Side-chain swaps in a nanobody against a YlxR domain-containing protein

The binder covered a largely helical surface of the target, a YlxR domain-containing protein from Microlunatus, where small and hydrophobic residues lay beside a few charged ones. All structures and binding outcomes described here were computed by a predictive model, and none was measured.

Target sequence: MTEPAPVGGPGGPVRTCVGCRRRDAQDRLLRVVAEGTGVRVDPRRRAPGRGAYVHPDPACVALAVRKRAFGRTLRAPVDAAGAGESLLAHLGTNPSGTALGPGAGSG

Starting nanobody: EVQLVESGGGLVQTGGSLRLSCTASGSDTNFLYMGWYRQVPGTQYELVAGISRRGITYYEDSVKGRFTISRDNAKNTLYLQMNSLKPEDTGMYYCAGISLSSWDLSWGQGTQVTVSS

Predicted complex (target, then binder):
């Protein structure tokens, strides 16, 4: 069951990146769904079930792995490091999006 | 603890070249992913190029064919060869690394690249 998106402006629904916890337009984020103990990228946002959103940025992926955010958000037994590695591999073949710079997510 | 130190920035004319270096030191220099980020004044940071420990590379569309990322594991050094530089490449360039063992994210302090017309 997909969580309802908040009412957004012209850029579409707004979602929270599970890595950096910043809100952003849905089209600036990757949607991922659980697949076994891993995750699968859903670039068309059509896969059924619960999704998690993360910036297409290794920095945000690393934060999500450190926080074990994929398993929590997807309510699934996700191997956090394995999910992170598969997402980093995806970014190597499908570059897009805006990255967070130094100091983001730092206390 | 990990420190990343960038070097190689400077002032260069359009069409010129620069080679950035990022040397890692500290207790955990085994990275599963390293990358170069830049911030152009008035904009958000962007990932310019990245490389996994297996050698898979990523380049932002505007730099493909002009920039080459590489690393030398024996020297714990990440490189960015920047050719055919344009004024829009001007910005502060940062090195970042994701630790293999801890998934900690480390950042350098940046090196300035300025491309004049």
């Amino acid at each position: 069951m997909t969580e309802p998106a908040p009412v957004g402006g012209p850029g579409g629904p707004v979602r929270t990146c599970v890595g950096c916890r910043r809100r952003d337009a849905q089209d600036r984020l990757l949607r991922v769904v659980a697949e076994g103990t891993g995750v699968r990228v859903d670039p068309r946002r059509r896969a059924p079930g619960r999704g998690a959103y993360v910036h297409p940025d290794p920095a945000c992926v690393a934060l999500a792995v450190r926080k074990r955010a994929f398993g929590r958000t997807l309510r699934a037994p996700v191997d956090a490091a394995g999910a992170g590695e598969s997402l980093l591999a995806h970014l190597g073949t499908n570059p897009s999006g805006t990255a967070l710079g130094p100091g983001a997510g730092s206390g | 603890e990990v420190q990343l130190v960038e070097s190689g920035g400077g002032l260069v004319q359009t069409g010129g070249s620069l080679r950035l270096s990022c040397t890692a030191s500290g207790s955990d220099t085994n990275f599963l992913y390293m990358g170069w980020y830049r911030q152009v004044p008035g904009t958000q940071y962007e990932l310019v190029a990245g490389i996994s420990r297996r050698g898979i590379t990523y380049y932002e569309d505007s730099v493909k064919g002009r920039f080459t990322i590489s690393r030398d594991n024996a020297k714990n050094t990440l490189y960015l060869q920047m050719n055919s530089l344009k004024p829009e490449d001007t910005g502060m360039y940062y090195c970042a690394g994701i630790s293999l063992s801890s998934w900690d994210l480390s950042w350098g302090q940046g090196t300035q690249v300025t491309v004049s017309s």

Residues were numbered sequentially along each chain, not by an antibody scheme. In the starting model, the binder's third complementarity-determining region (CDR3) lay against two helical stretches of the target, Pro58 to Arg66 and Ala81 to Leu88, with further contacts from CDR1, CDR2 and the framework. Each trial was made on the running best, initially the starting nanobody, and compared with it.

Trial 1. Binder Trp103 in CDR3, which lay against target Ala62, Val65, Ala81, Gly84, Glu85 and Leu88, was changed to Met. For this swap, predicted binding to the target was far lower, and Trp was retained. The variant could not be placed reliably on the target. A thin, flexible Met probably could not span both helices as the broad indole ring had.

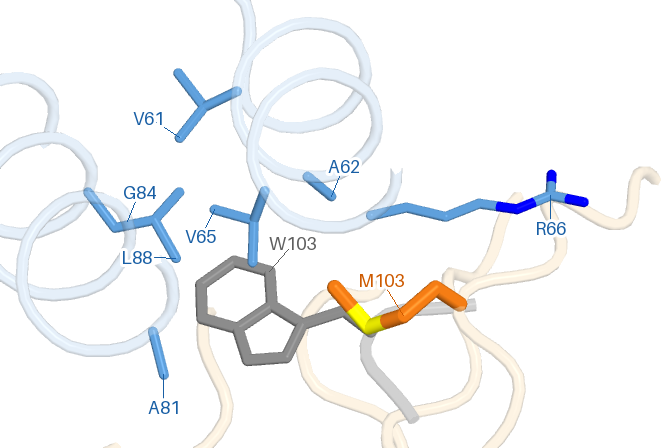
Trp103 to Met, with the old side chain gray, the new one orange and target residues, including Ala62, Val65, Gly84 and Leu88, blue. Throughout, dashed lines are the polar contacts of just the one model drawn; the description keeps to bonds found in a majority of the models.

Trial 2. Two CDR3 swaps, Asp104 to Glu and Leu105 to Pro, were combined. Asp104 had formed a salt bridge with target Arg66, and Leu105 had touched target Ala59. With the pair, predicted binding weakened sharply, and neither was kept. No dependable complex emerged. Proline may have distorted the loop, but this trial could not separate the swaps.

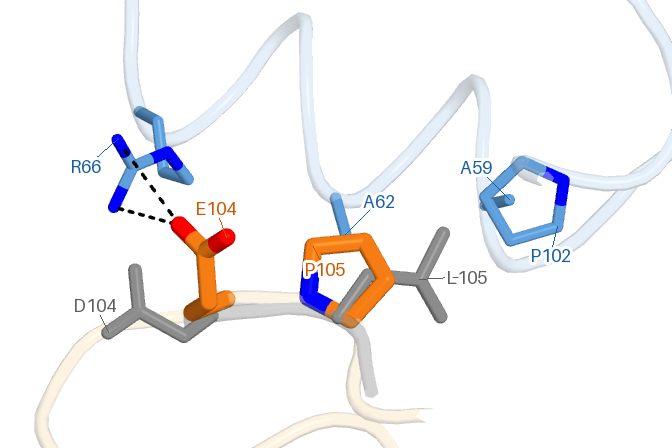
Asp104 to Glu and Leu105 to Pro, with target Ala59, Ala62, Arg66 and Pro102.

Trial 3. Binder Ile98 in CDR3, which rested on target Pro58, Ala62 and Leu88, was changed to Thr. In this variant, modelled recognition of the target was much poorer than in the running best, so Ile stayed. The binding geometry became uncertain. Thr retained the branching of Ile but was smaller and polar, presumably a poor match for this nonpolar patch.

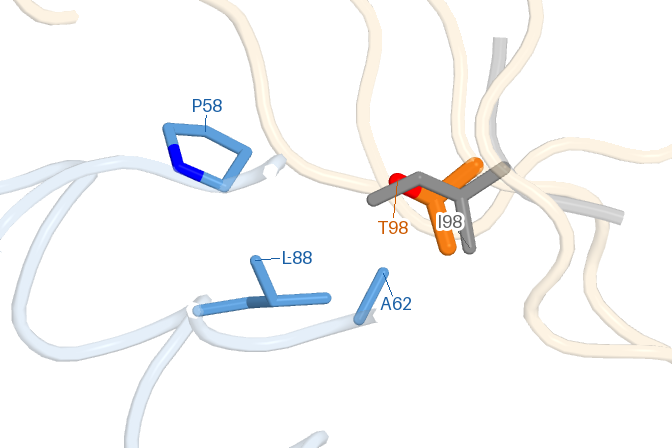
Ile98 to Thr, with target Pro58, Ala62 and Leu88.

Trial 4. The swap Ile98 to Met altered the same contact with target Pro58, Ala62 and Leu88. With Met in place, computed binding was far weaker than for the running best, and the swap was dropped. Its contacts could not be assigned with confidence. Since Met is also nonpolar, the compact, branched shape of Ile appeared to matter.

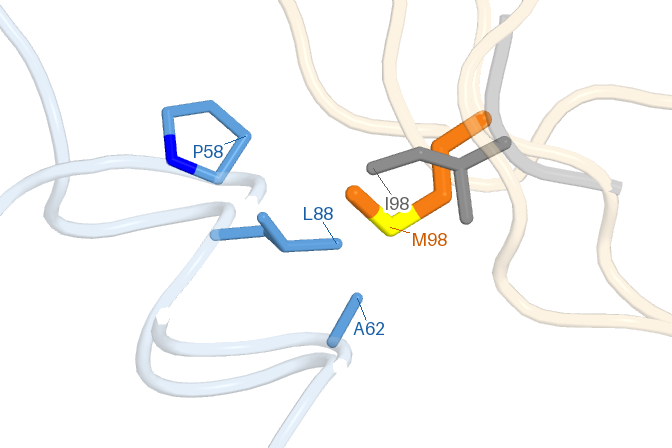
Ile98 to Met, with target Pro58, Ala62 and Leu88.

Trial 5. Binder Leu105, in contact with target Ala59, was changed to Gly. The mutant was predicted to be strongly affinity-reducing and was discarded. It had no well-defined position on the target. Removing the side chain probably uncovered Ala59 and loosened CDR3.

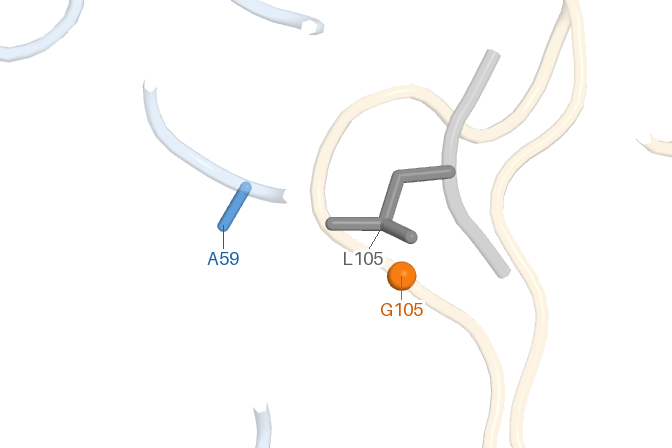
Leu105 to Gly, with target Ala59.

Trial 6. Binder Ile56 in CDR2, which had no consistent contact with the target, was changed to Val. For this swap, predicted binding was higher, and the variant became the running best. Val56 settled against target Gly92, while binder Tyr37 in the framework gained a hydrogen bond to the backbone of target Ala59. The shorter side chain may have let the nanobody seat more closely.

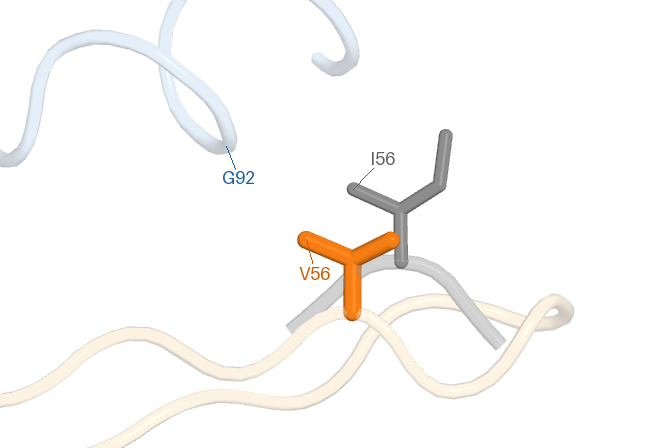
Ile56 to Val, with target Gly92.

Trial 7. Binder Ser102 in CDR3, which made a backbone hydrogen bond to target Arg66, was changed to Gly. With this swap, modelled binding weakened, and Ser was retained. Gly102 only grazed Arg66, and the binder shifted on the target. Added backbone freedom next to binder Trp103 may have unsettled the loop.

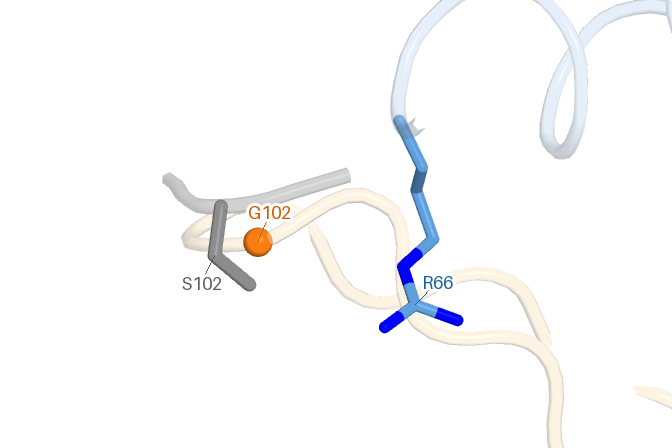
Ser102 to Gly, with target Arg66.

Trial 8. Binder Ser102, with its backbone hydrogen bond to target Arg66, was next changed to Tyr. In this variant, predicted recognition was far poorer than in the running best, and the swap was rejected. The hydrogen bond survived, but binder Trp103 lost the contact it made with Arg66 in the running best. The bond alone was evidently not enough, and the bulky ring may have disturbed its neighbour.

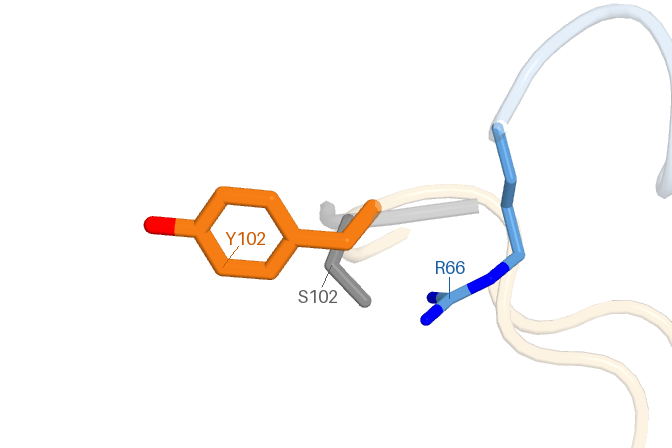
Ser102 to Tyr, with target Arg66.

Trial 9. Tyr58 to Thr in CDR2 was combined with Ile98 to Phe in CDR3. In the running best, Tyr58 touched target Pro95, and Ile98 touched target Pro58 and Ala62. With both in place, computed binding was much weaker, and neither was carried forward. No reliable bound arrangement was found. Crowding by Phe, loss of the Tyr ring against proline, or both could have been responsible.

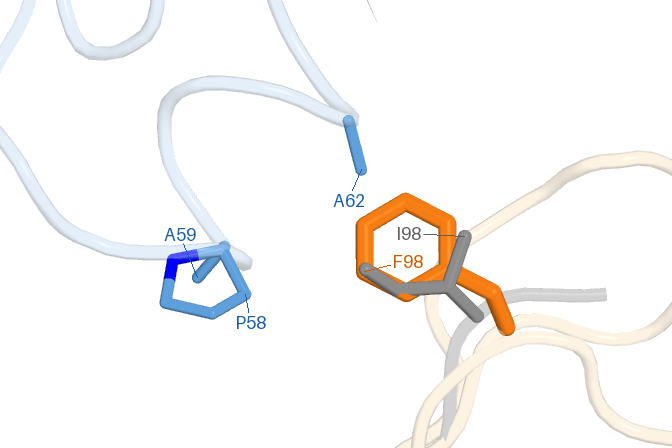
Ile98 to Phe, with the variant laid onto the earlier design's pose beside target Pro58, Ala59 and Ala62.

Trial 10. Binder Trp103, which contacted target Ala62, Val65 and Arg66 on one helix and Ala81, Gly84, Glu85 and Leu88 on the other, was changed to Leu. The prediction classed this mutant as strongly affinity-reducing, and Trp stayed. The model gave no trustworthy placement. Like Met, Leu was hydrophobic but probably too small to cover the site.

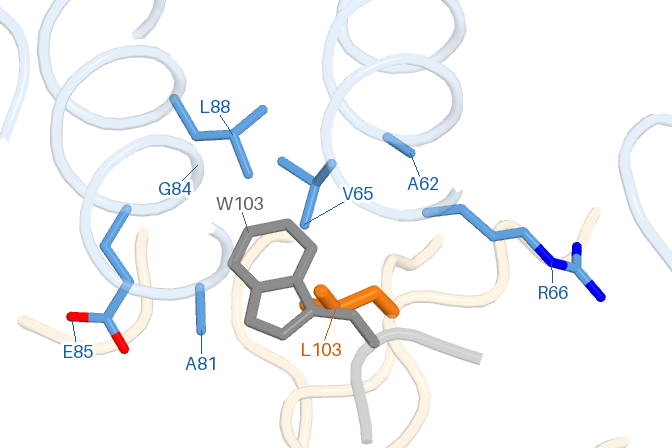
Trp103 to Leu, with target residues including Ala62, Val65, Glu85 and Leu88.

Trial 11. Tyr33 to Phe in CDR1 was paired with Trp103 to Val. Tyr33 had lain against target Pro58 and Leu88, and Trp103 had bridged the two helices. For the pair, predicted binding was far lower, and both were dropped. The interface was left undefined. The earlier Trp103 swaps made Val a plausible cause, but the effect of removing the Tyr33 hydroxyl was not isolated.

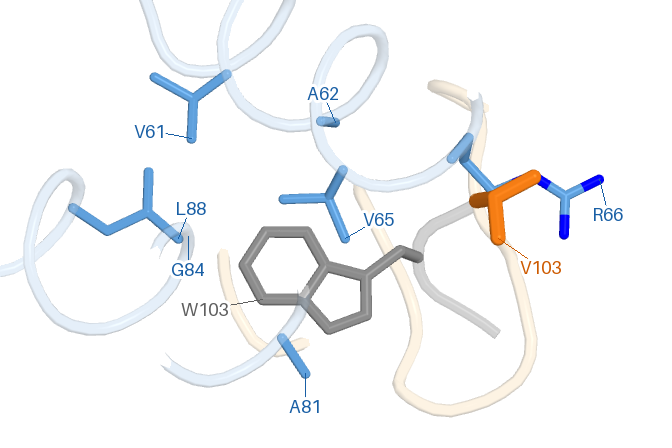
Trp103 to Val, with the variant laid onto the earlier design's pose beside target residues including Ala62, Val65 and Leu88.

Trial 12. Binder Tyr58, which rested on target Pro95, was changed to Arg, and binder Trp103, between the target helices, to Phe. With these swaps, computed binding weakened greatly, leaving the running best unchanged. The variant took up no clear position. A smaller aromatic ring may not have replaced the indole adequately, although the new charge at binder position 58 could also have contributed.

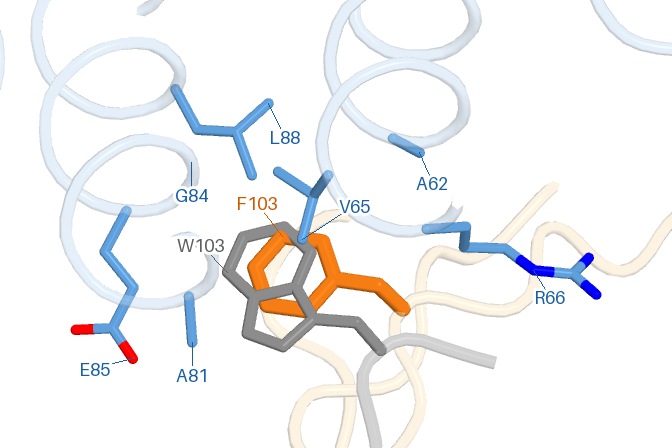
Trp103 to Phe, with target residues including Ala62, Val65, Arg66 and Leu88.

Trial 13. Binder Asp104, the salt-bridge partner of target Arg66, was changed to Gly. In this variant, modelled recognition was poorer than in the running best, and Asp was kept. Gly104 made only marginal contact with Arg66. Loss of the negative charge, greater loop flexibility or both may have accounted for the decline.

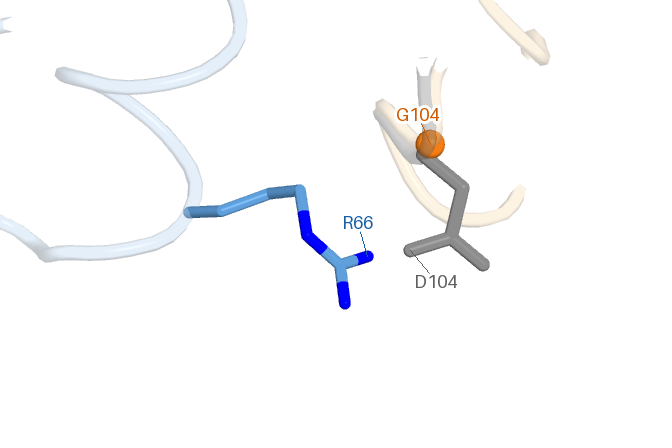
Asp104 to Gly, with target Arg66.

Trial 14. Asp104 to Glu was made alone, again at the salt bridge with target Arg66. With Glu in place, predicted binding was about the same as for the running best, which therefore stood. The binder shifted, and Glu104 scarcely touched Arg66. An acidic side chain nearby may thus have sufficed without a direct bridge. The result also pointed to Leu105 to Pro as the likelier cause of the loss in trial 2.

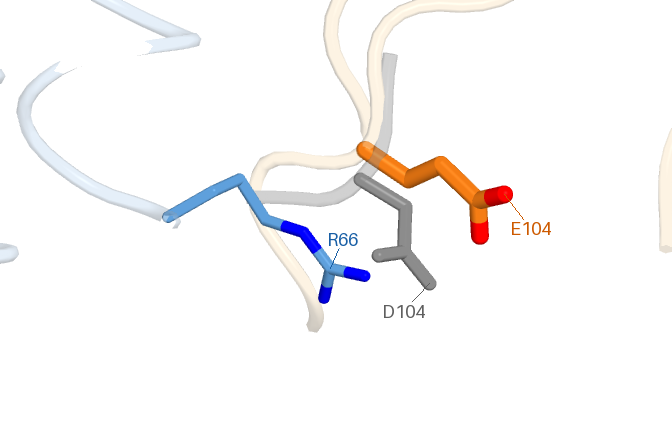
Asp104 to Glu, with target Arg66.

Trial 15. Ser102 to Thr and Leu105 to Met were combined in CDR3. Ser102 had made the backbone hydrogen bond to target Arg66, and Leu105 had covered target Ala59. The double mutant was predicted to be affinity-enhancing and became the running best, with Val56 retained. Met105 still lay against Ala59, whereas Thr102 only brushed Arg66, so the hydrogen bond appeared dispensable. These contacts did not explain the gain, and neither swap could be credited alone.

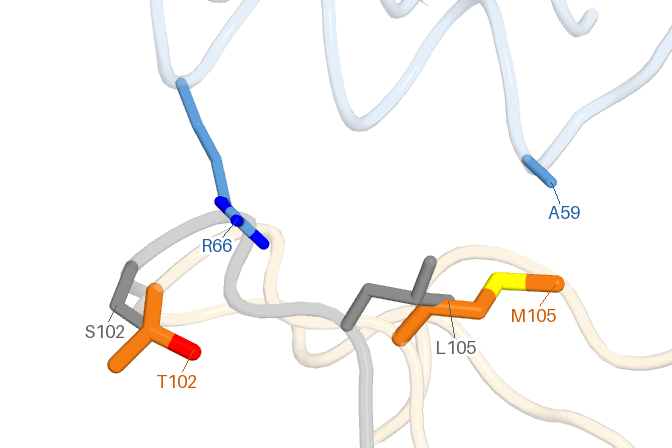
Ser102 to Thr and Leu105 to Met, with target Ala59 and Arg66.

Trial 16. Binder Tyr59 in CDR2, which had no persistent target contact, was changed to Trp, and binder Trp103, still spanning both helices, to His. For this combination, computed binding was far lower, and it was discarded. The complex could not be modelled with confidence. The smaller, more polar His ring probably suited the site poorly, though an effect of Trp59 was not excluded.

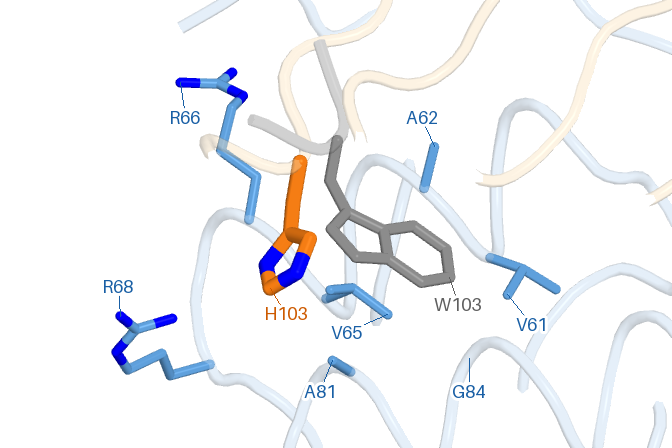
Trp103 to His, with target residues including Ala62, Val65, Ala81 and Gly84.

Trial 17. Binder Leu32 in CDR1, which lacked a stable contact with the target, was changed to Val. With this swap, predicted binding improved, and the variant became the running best. Val32 nestled against target Glu85 and Leu88, while binder Ile98 lost a contact with Leu88. The short, branched side chain probably fitted this helix face better than Leu had.

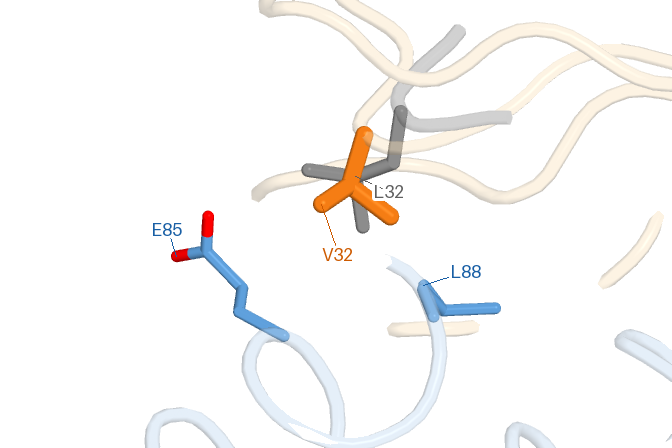
Leu32 to Val, with target Glu85 and Leu88.

The best design overall carried Leu32 to Val, Ile56 to Val, Ser102 to Thr and Leu105 to Met. It was predicted to bind far better than the starting nanobody, and its interface was modelled with confidence.

Final nanobody: EVQLVESGGGLVQTGGSLRLSCTASGSDTNFVYMGWYRQVPGTQYELVAGISRRGVTYYEDSVKGRFTISRDNAKNTLYLQMNSLKPEDTGMYYCAGISLSTWDMSWGQGTQVTVSS

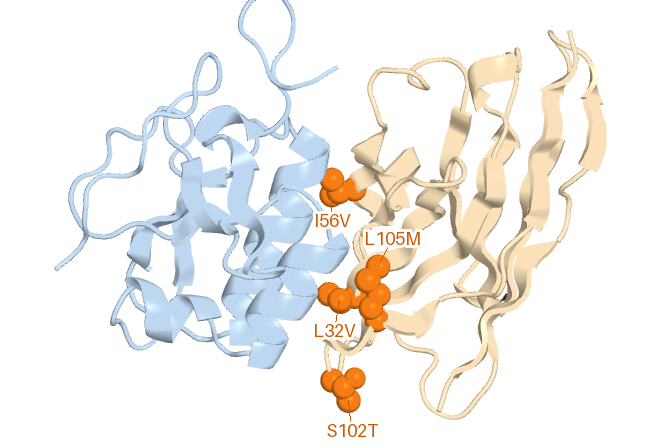
The whole final complex, with the target pale blue, the binder pale orange and the side chains that differ from the start as orange spheres.

Taken together, the predictions favored a binder with closely fitted hydrophobic side chains in CDR3: Trp103 across both target helices, Ile98 against target Pro58 and Ala62, and Leu or Met at position 105 over target Ala59. Near target Arg66, they favored an acidic residue at binder position 104 and a small one other than Gly at 102, either Ser or, alongside Met105, Thr. Val was preferred to the larger original residue at binder positions 32 and 56, although Val56 held no steady contact in the final model. Binder Tyr33, Leu47 and Tyr58 supplied further packing, and Tyr37 hydrogen-bonded to target Asp57 and Ala59, but none of these was varied alone.

The predictions disfavored every variant that replaced binder Trp103 or Ile98, as well as Gly at 102, 104 or 105, a bulky Tyr at 102 and, probably, Pro at 105.